# Tuning a minibinder against WD repeat domain-containing protein 83

The target is WD repeat domain-containing protein 83 from flowering plants (Mesangiospermae), and the sequence used here may cover just one domain.

Target sequence: MSSAAQQLPRTESRTLSGHEGAVLAVRFNHDGKYCLSCGKDRTVRLWNPHTGAHVKTYKSHGREVRDVNASSDNAKLVSCGGDKQIFYWDVASGKVIRKFRGHNSEVNSVKFNEHNTVVLSAGYDRSVRAFDCRSQSSDPIQTIDTFQDSVMSVNVTNTEIIAGSVDGTVRTFDIRMGRETVDNLGHPVNCISLSNDRNCLLANCLDSTVRLLDKYYHNFLWTWSNIEKFEIGQS

The site is a patch of strands and loops, addressed by an 84-residue minibinder.

Starting binder: GLELELDFSSDDPAENVENAIKTFKEYLEKADSLEDLEKLKEGATEAMDYAFEEGLSQEALDDVFDEFMPILLEANRKIQKLES

Predicted structure:
Amino acid sequence: MSSAAQQLPRTESRTLSGHEGAVLAVRFNHDGKYCLSCGKDRTVRLWNPHTGAHVKTYKSHGREVRDVNASSDNAKLVSCGGDKQIFYWDVASGKVIRKFRGHNSEVNSVKFNEHNTVVLSAGYDRSVRAFDCRSQSSDPIQTIDTFQDSVMSVNVTNTEIIAGSVDGTVRTFDIRMGRETVDNLGHPVNCISLSNDRNCLLANCLDSTVRLLDKYYHNFLWTWSNIEKFEIGQS
Amino acid sequence: GLELELDFSSDDPAENVENAIKTFKEYLEKADSLEDLEKLKEGATEAMDYAFEEGLSQEALDDVFDEFMPILLEANRKIQKLES
């Protein structure tokens, strides 16, 4: 077993103000030099977090923006929200290149794959959808609709699409084989993350626990729980 | 059925993979049977294995895998439609 020293940040930050209303997501771009934010004011904003400068605003959503992410080359961004829309933007011009369509309810999560060939989205309509960034089509190239409740978080590797749902499951779709694996955590899943070696999955659940899954054996390795009492009404 | 032929004759492995991807995209447009779509998936696996065996860097392999992703997702969608 190899170990690497993890360096946690000392939690020093600048305040970036300009959104009118709740901020729903904040994402760093690929190289960490810029920050994207989105929220209830229906905008996406680009910031230089080092200087605190507001660089650009992206405005087209008709309702709150729930998630945003930049492509690894920083040339494009994708946003989603309560208006059921997924906008694919040119960062430099601020123009919408395309609207990815197909979700029939609010979209909670949106992500590029590493080399920006595919956009993944997860929605309240209980689906994950995939879109080809290089095609002229705005329709999904694949839909995963086996979830029984809202899909809150989506992630992607070179070989797998992984998503967590309020139905208490994490589902892994093997892109090569077209097969689905289900890990039933028994509690609504809010967010998922992958380990660097992609052998383990962290799942943040609404019962105030974080669960670590070994993807090879589909077993719980660890469960961490908050020692504080669970609060009703927190999301 | 529809024929799929991959040409790995170049001495530049990256070029062979790029040509294979173009071939797969053209094949996918015409493929409309389970047999055709399974041949595409098998061929894509062979091309990705070739890239790995030829010792492309990890960054290049990740790029190759991501280039195949939309092709494989569309193939899976067509298979699902035929089986439903």

On the target, V118, I141, V156 and I175 offer hydrophobic surface, accompanied by polar and charged residues such as E114, H115, D132, R134, N158 and R176. The starting binder lays helix 3 across this patch, with helix 2 reaching target R176 and M177. All structures and binding effects here are model predictions, so experiments might show something different.

Each variant is built on, and compared with, the best design so far, which I call the template.

## 1. L73A+Q80K

In helix 3, binder L73 rests against target V118, I141, Q142, F173 and I175, while Q80 only grazes target Q142 and T143.

The L73A+Q80K change is predicted to hurt binding badly. The variant has no reliable pose, so there are no new contacts to read. Removing most of a well-packed leucine is the likelier cause, although the lysine is not tested alone.

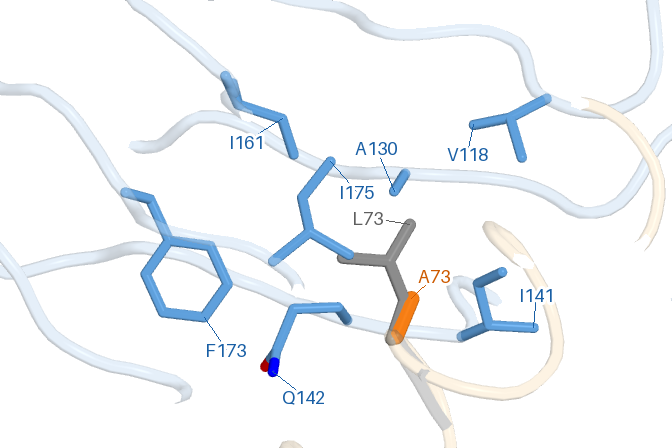
L73A with the variant laid onto the template's pose, showing the old side chain in gray, the new one in orange and target residues including V118, I141 and I175 in blue. The close-ups each come from a single predicted structure, whose polar contacts are dashed; the text goes by what most predictions agree on, which may be fewer bonds.

## 2. P70N+L73F

Binder P70, in helix 3, lies against target T117, V118 and D132. One turn along, L73 occupies the hydrophobic patch around target I141 and I175.

Computed against the template, the outcome is strongly negative for binding, and the binder cannot be placed with confidence. Phenylalanine may be too bulky for the leucine's space, and asparagine may be too polar beside target V118.

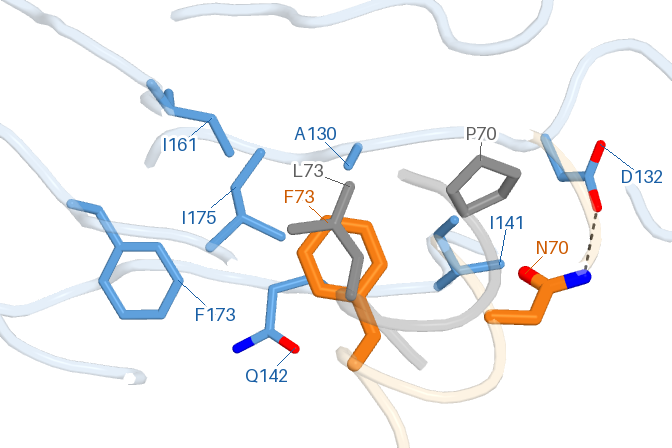
P70N+L73F near target D132, I141, F173 and I175.

## 3. P70R+E74V

This variant replaces binder P70, with its contacts to target T117, V118 and D132, and also E74, which just brushes target I141 from the next helical turn.

Introduced into this binder, P70R+E74V is a major predicted setback for binding. No dependable complex emerges. A long, charged arginine plausibly fits poorly where the compact proline ring sat, though valine's weak preference for helices could contribute.

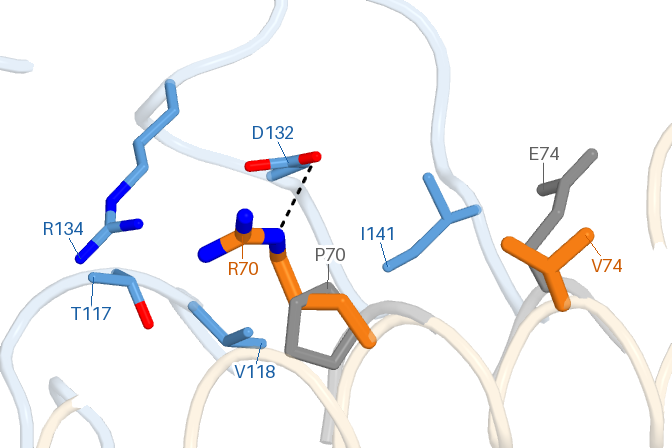
P70R+E74V with target T117, V118, D132, R134 and I141.

## 4. F65M+P70A

Binder F65 leans on target loop residue N158 from helix 3. It becomes methionine, while P70, next to target T117 and V118, becomes alanine.

The flag on F65M+P70A is a large predicted affinity loss, with the pose left uncertain. Alanine is small and suits helices, so if position 70 is responsible, crowding alone is not the explanation. The ring's packing, or the way proline shapes the helix, may matter.

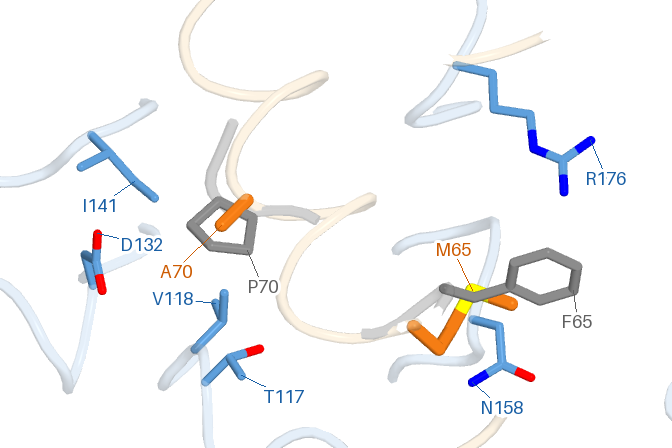
F65M+P70A laid onto the template's pose, near target T117, V118, D132 and N158.

## 5. D66Q+L72F

Binder D66 hydrogen bonds to the backbone of target E114 and H115 and to the side chains of H115 and N158. Farther along helix 3, L72 contacts target I175 and R176.

Under D66Q+L72F, predicted binding is essentially unaffected, and the template stays. The pose changes, however: binder Q66 skims target L194, S195 and N196, while F72 meets target L212, L221 and W222. Because these contacts belong to another surface, the tie does not show that the original site tolerates either substitution.

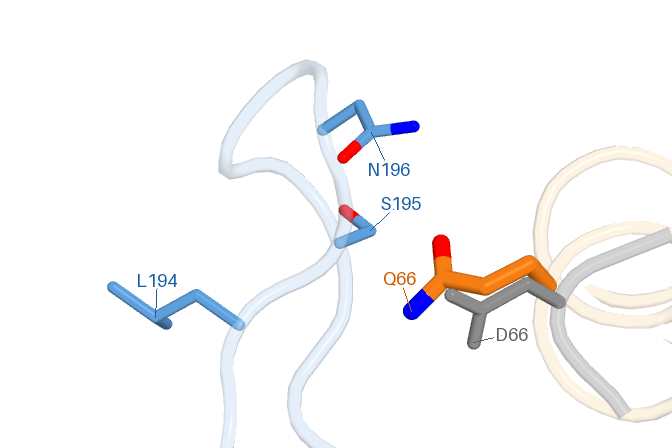
D66Q near target L194, S195 and N196, with the template laid onto the variant's pose.

## 6. D62K+F65M

Binder D62 and F65 both touch target N158 from helix 3, and D62 also sits close to the like charge of target E114.

The D62K+F65M change is neutral for modelled binding and is not kept. Again the binder relocates, with K62 against target F230 and M65 against target W222, W224 and F230. Methionine is a reasonable partner for aromatic rings, but this pose tells us little about reversing the charge beside target E114.

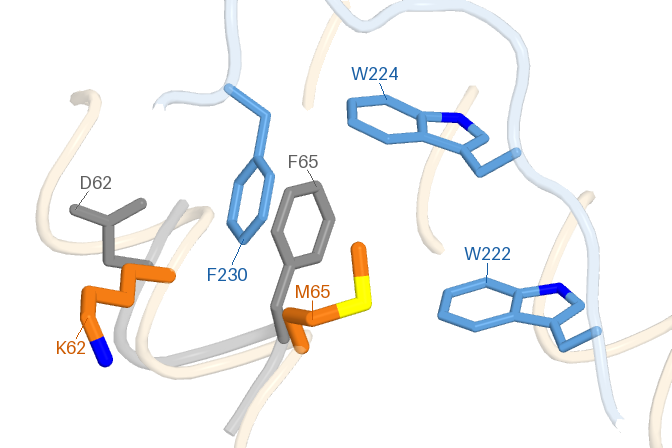
D62K+F65M near target W222, W224 and F230, with the template laid onto the variant's pose.

## 7. F65A+P70A

Alanine replaces both binder F65, which contacts target N158, and P70, which contacts target T117, V118 and D132.

Set against the template, the computed result is sharply negative for binding. No trustworthy pose is found. P70A has now fared badly with two different partners, which points toward the proline, although both variants also remove F65.

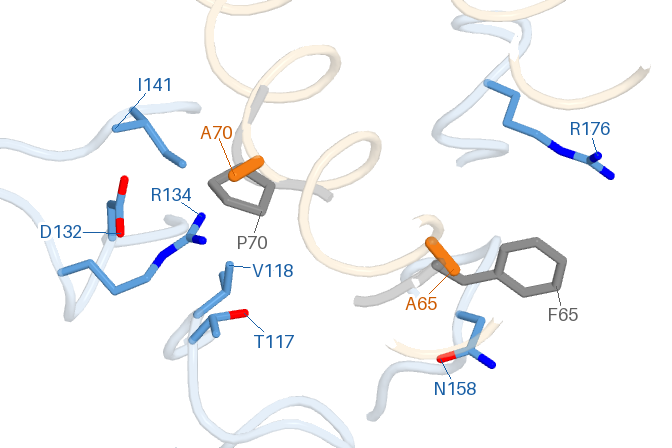
F65A+P70A with target residues including T117, V118, D132 and N158.

## 8. E67D+E74A

In helix 3, binder E67 forms a salt bridge with target R134, whereas E74 makes only glancing contact with target I141.

In this binder, E67D+E74A is expected to be a neutral change for binding, so the template stands. Binder D67 still pairs with target R134, and A74 still skims target I141. The salt bridge apparently accepts a shorter acid, and the glutamate at 74 seems to contribute little.

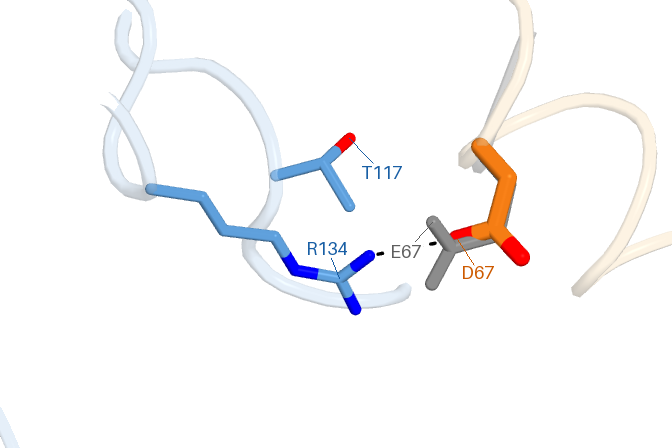
E67D beside target T117 and R134.

## 9. E67Y+N76S

Here binder E67 gives up the charge that pairs with target R134. N76, which hydrogen bonds from helix 3 to the backbone of target I175, shortens to serine.

E67Y+N76S is flagged for a predicted loss of affinity, and its placement is too uncertain to interpret. Serine may not reach the target backbone, and tyrosine cannot form the salt bridge, but their effects cannot be separated.

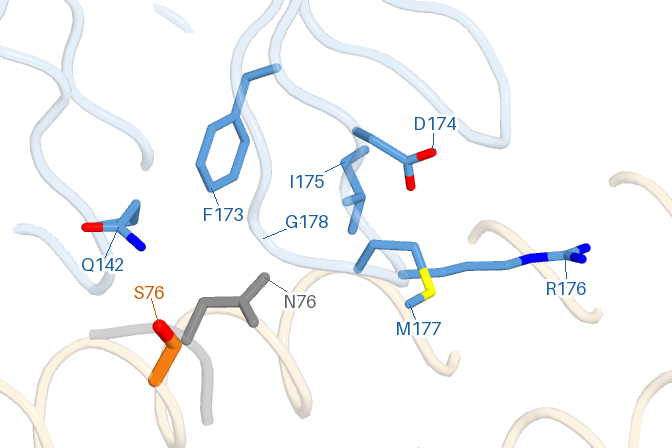
N76S laid onto the template's pose, near target F173, I175 and R176.

## 10. P70E+L73F

Binder P70, beside target V118 and D132, becomes glutamate. L73, nestled among target V118, I141 and I175, becomes phenylalanine.

Under P70E+L73F, modelled binding to the target is far worse, and no convincing pose results. An acid near target D132 could add repulsion to the loss of the proline ring, while the aromatic side chain may crowd the hydrophobic patch.

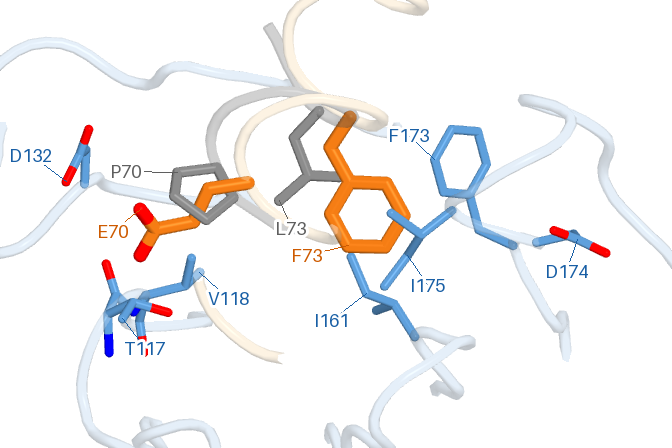
P70E+L73F laid onto the template's pose, near target V118, D132, F173 and I175.

## 11. F52Y+E74R

Binder F52, in helix 2, has no consistent contact with the target. E74 lightly touches target I141.

The F52Y+E74R change is predicted to help binding, and this variant becomes the template. Binder R74 settles against target I141 and D132 and forms a salt bridge with D132, while P70 loses its own contact with that aspartate. Y52 still makes no lasting contact. Arginine is the likelier contributor, since its long stem can cover isoleucine while its tip meets the acid, but an indirect effect of tyrosine remains possible.

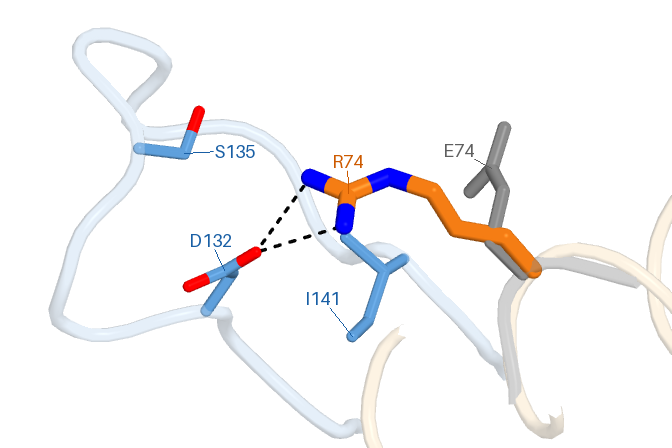
E74R with target D132, S135 and I141.

## 12. T45W+M48T

Both positions are in binder helix 2. T45 only just reaches target R176, while M48 packs against it.

Computed against the new template, T45W+M48T comes out heavily negative for binding. Binder W45 now lies on target R176 and M177, but T48 has no stable contact. Elsewhere, binder D63 gains a hydrogen bond to target H115 as E59 loses one, and D66 comes away from target N113. The bulky tryptophan may nudge the binder out of register, or the lost methionine packing may be the cost.

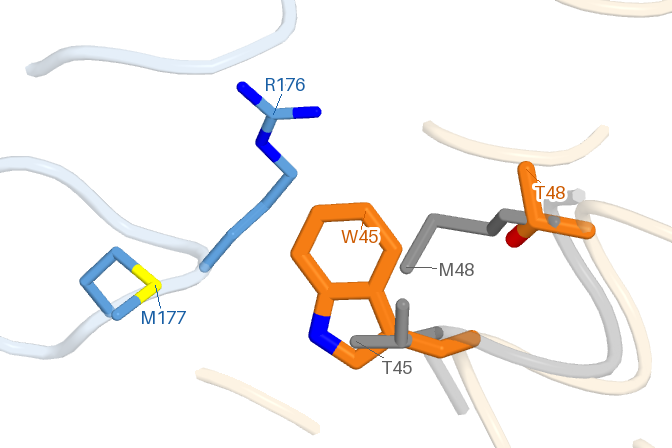
T45W+M48T beside target R176 and M177.

## 13. R74Y+N76H

Binder R74 pairs with target D132 and covers I141, while binder N76 hydrogen bonds to the backbone of target I175.

Introduced together, R74Y+N76H is a severe setback for predicted binding. The model offers no reliable arrangement. Tyrosine lacks arginine's charge and histidine has a different hydrogen bonding geometry from asparagine, so both polar attachments are probably disturbed.

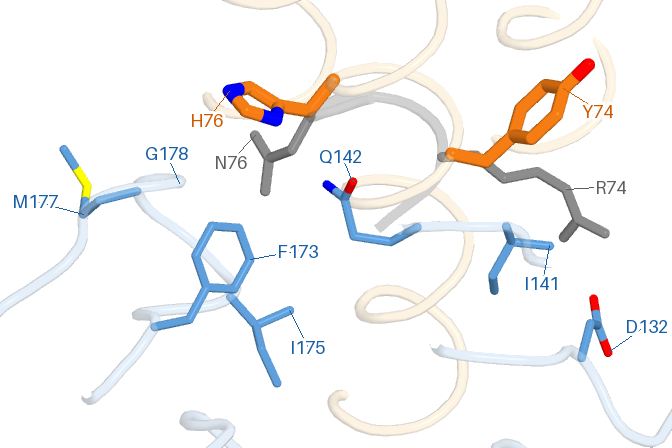
R74Y+N76H laid onto the template's pose, near target D132, I141, F173 and I175.

## 14. F65I+L72M

Binder F65 rests on target N158, and L72 on target I175 and R176.

The flag on F65I+L72M is a steep drop in computed affinity. Binder I65 touches target H115 and N158, and M72 keeps the leucine's partners. Some packing is gained elsewhere, while binder E59 loses its hydrogen bond to target H115. These contacts do not readily explain so large a drop, though a beta-branched isoleucine may sit awkwardly in this helix.

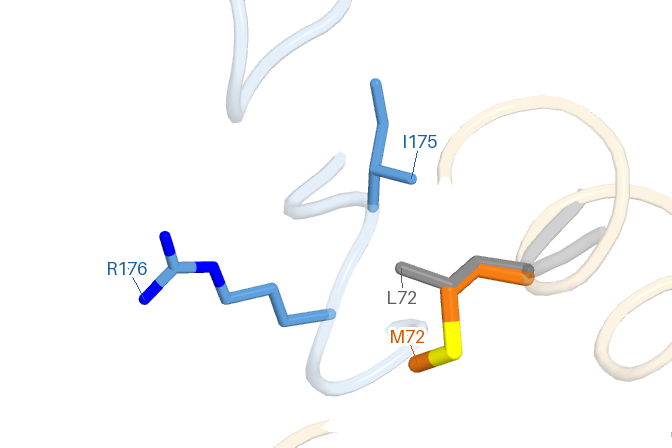
L72M beside target I175 and R176.

## 15. K41R+F65I

In the template, helix 2 residue K41 lies against target M177 and hydrogen bonds to its backbone. Binder F65 contacts target N158.

Under K41R+F65I, binding is predicted to be worse. Binder R41 keeps the hydrogen bond but not the packing, and I65 still meets target N158. Binder D66 loses contact with target N113, and E59 again loses its bond to target H115. Isoleucine is the common suspect in this variant and the previous one, but neither isolates it.

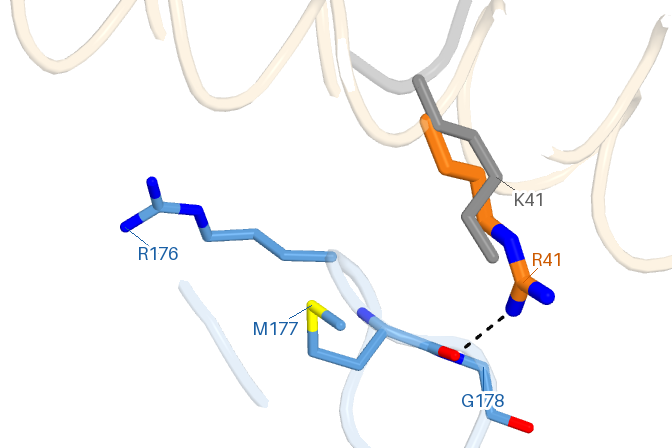
K41R with target R176, M177 and G178.

## 16. D62N+F65M

Binder D62 holds a negative charge near target E114 and, like F65, contacts target N158.

The D62N+F65M change helps modelled binding, and both substitutions join the template. Binder N62 and M65 remain against target N158, but position 62 no longer sets like charges together. Relief of that repulsion at nearly constant size is a plausible reason, and methionine's flexibility may also help.

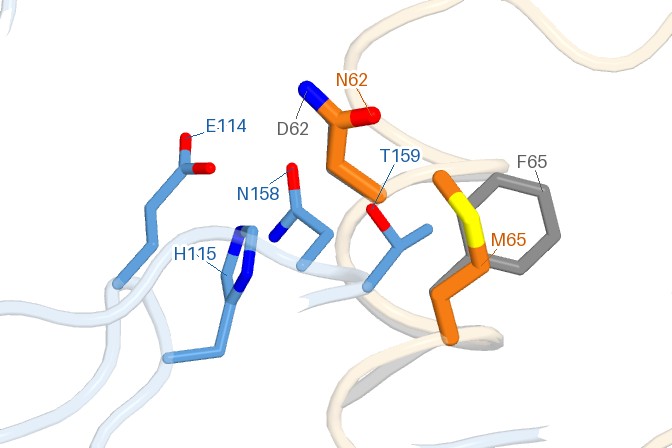
D62N+F65M with target E114, H115, N158 and T159.

## 17. M65A+E67S

Binder M65 sits against target N158, and E67 bridges to target R134.

Computed against the template, the outcome is flat for binding, and the pair is not carried forward. Binder A65 only grazes target N158 and R176, while S67 gives up the salt bridge and brushes target T117. Neither original contact seems essential. That suggests isoleucine's trouble at 65 is its shape, and that the loss with E67Y+N76S involves more than a missing salt bridge.

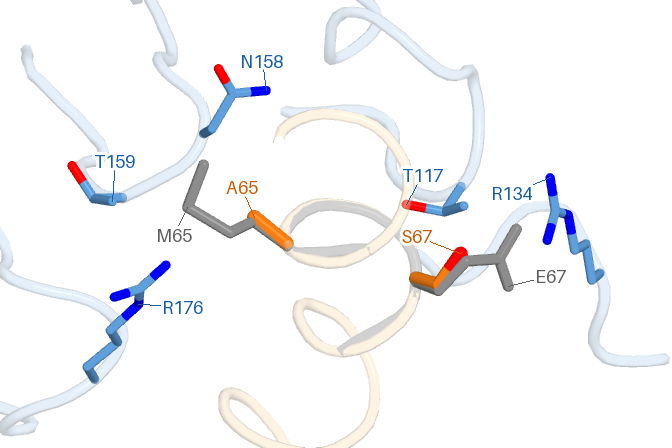
M65A+E67S near target T117, R134, N158 and R176.

## 18. E42D+A44V

Binder E42 and A44 lie in helix 2, and neither makes sustained contact with the target.

Introduced into this binder, E42D+A44V is a predicted improvement for binding and becomes the template. D42 and V44 have no regular target partners either, so direct contacts do not explain the gain. A small adjustment in how helix 2 sits is one possibility.

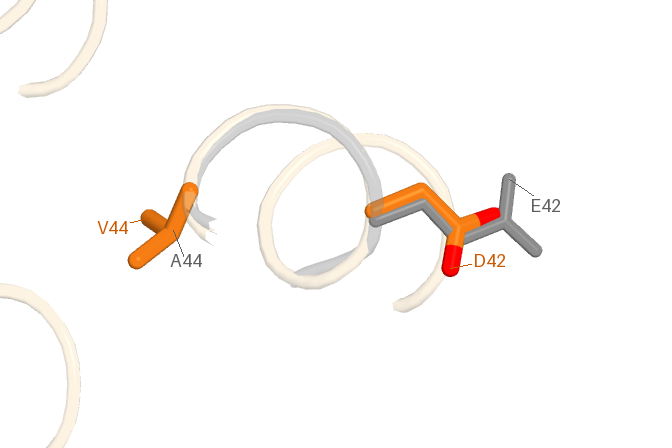
E42D+A44V with the previous template laid onto the variant's pose and no target residue close enough to draw.

## What this target wants from a binder

The best design overall is variant 18, which carries E42D+A44V+F52Y+D62N+F65M+E74R. It is predicted to bind far better than the starting design, with a confidently modelled interface.

Final binder: GLELELDFSSDDPAENVENAIKTFKEYLEKADSLEDLEKLKDGVTEAMDYAYEEGLSQEALNDVMDEFMPILLRANRKIQKLES

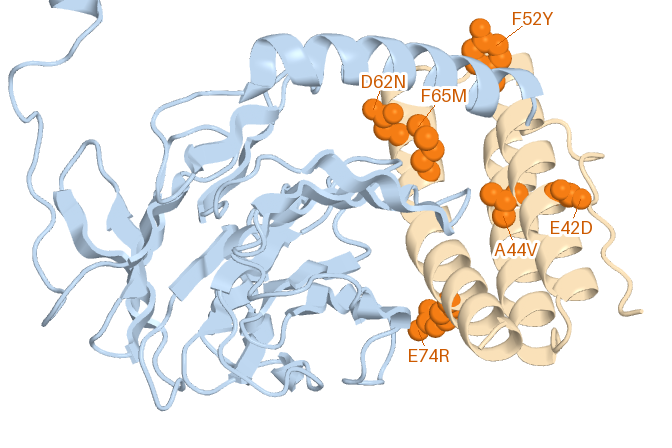
The whole final complex, with the target in pale blue, the binder in pale orange and side chains that differ from the start as orange spheres.

The predictions favor a nonpolar face on binder helix 3, with M69, P70, L72 and L73 covering the region around target V118, I141, V156 and I175. Proline at 70 and leucine at 73 look especially worth keeping. Every variant that replaces either fares far worse, although each carries two substitutions. M69 is never varied, so its role rests on contacts alone.

Around that core, the favored binder has D66 hydrogen bonding into the target's E114 and H115 loop, N76 bonding to the backbone of target I175, and arginine at 74 pairing with target D132. A neutral amide at binder 62 appears to suit the neighborhood of target E114. From helix 2, K41 and T45 hydrogen bond to target R176.

Binder positions 65 and 67 look more forgiving, accepting methionine or alanine at 65 and aspartate or serine at 67 in the combinations tried. The predictions argue against isoleucine at 65, against T45W+M48T, and against giving up N76, with the caution that none of these substitutions is tested alone.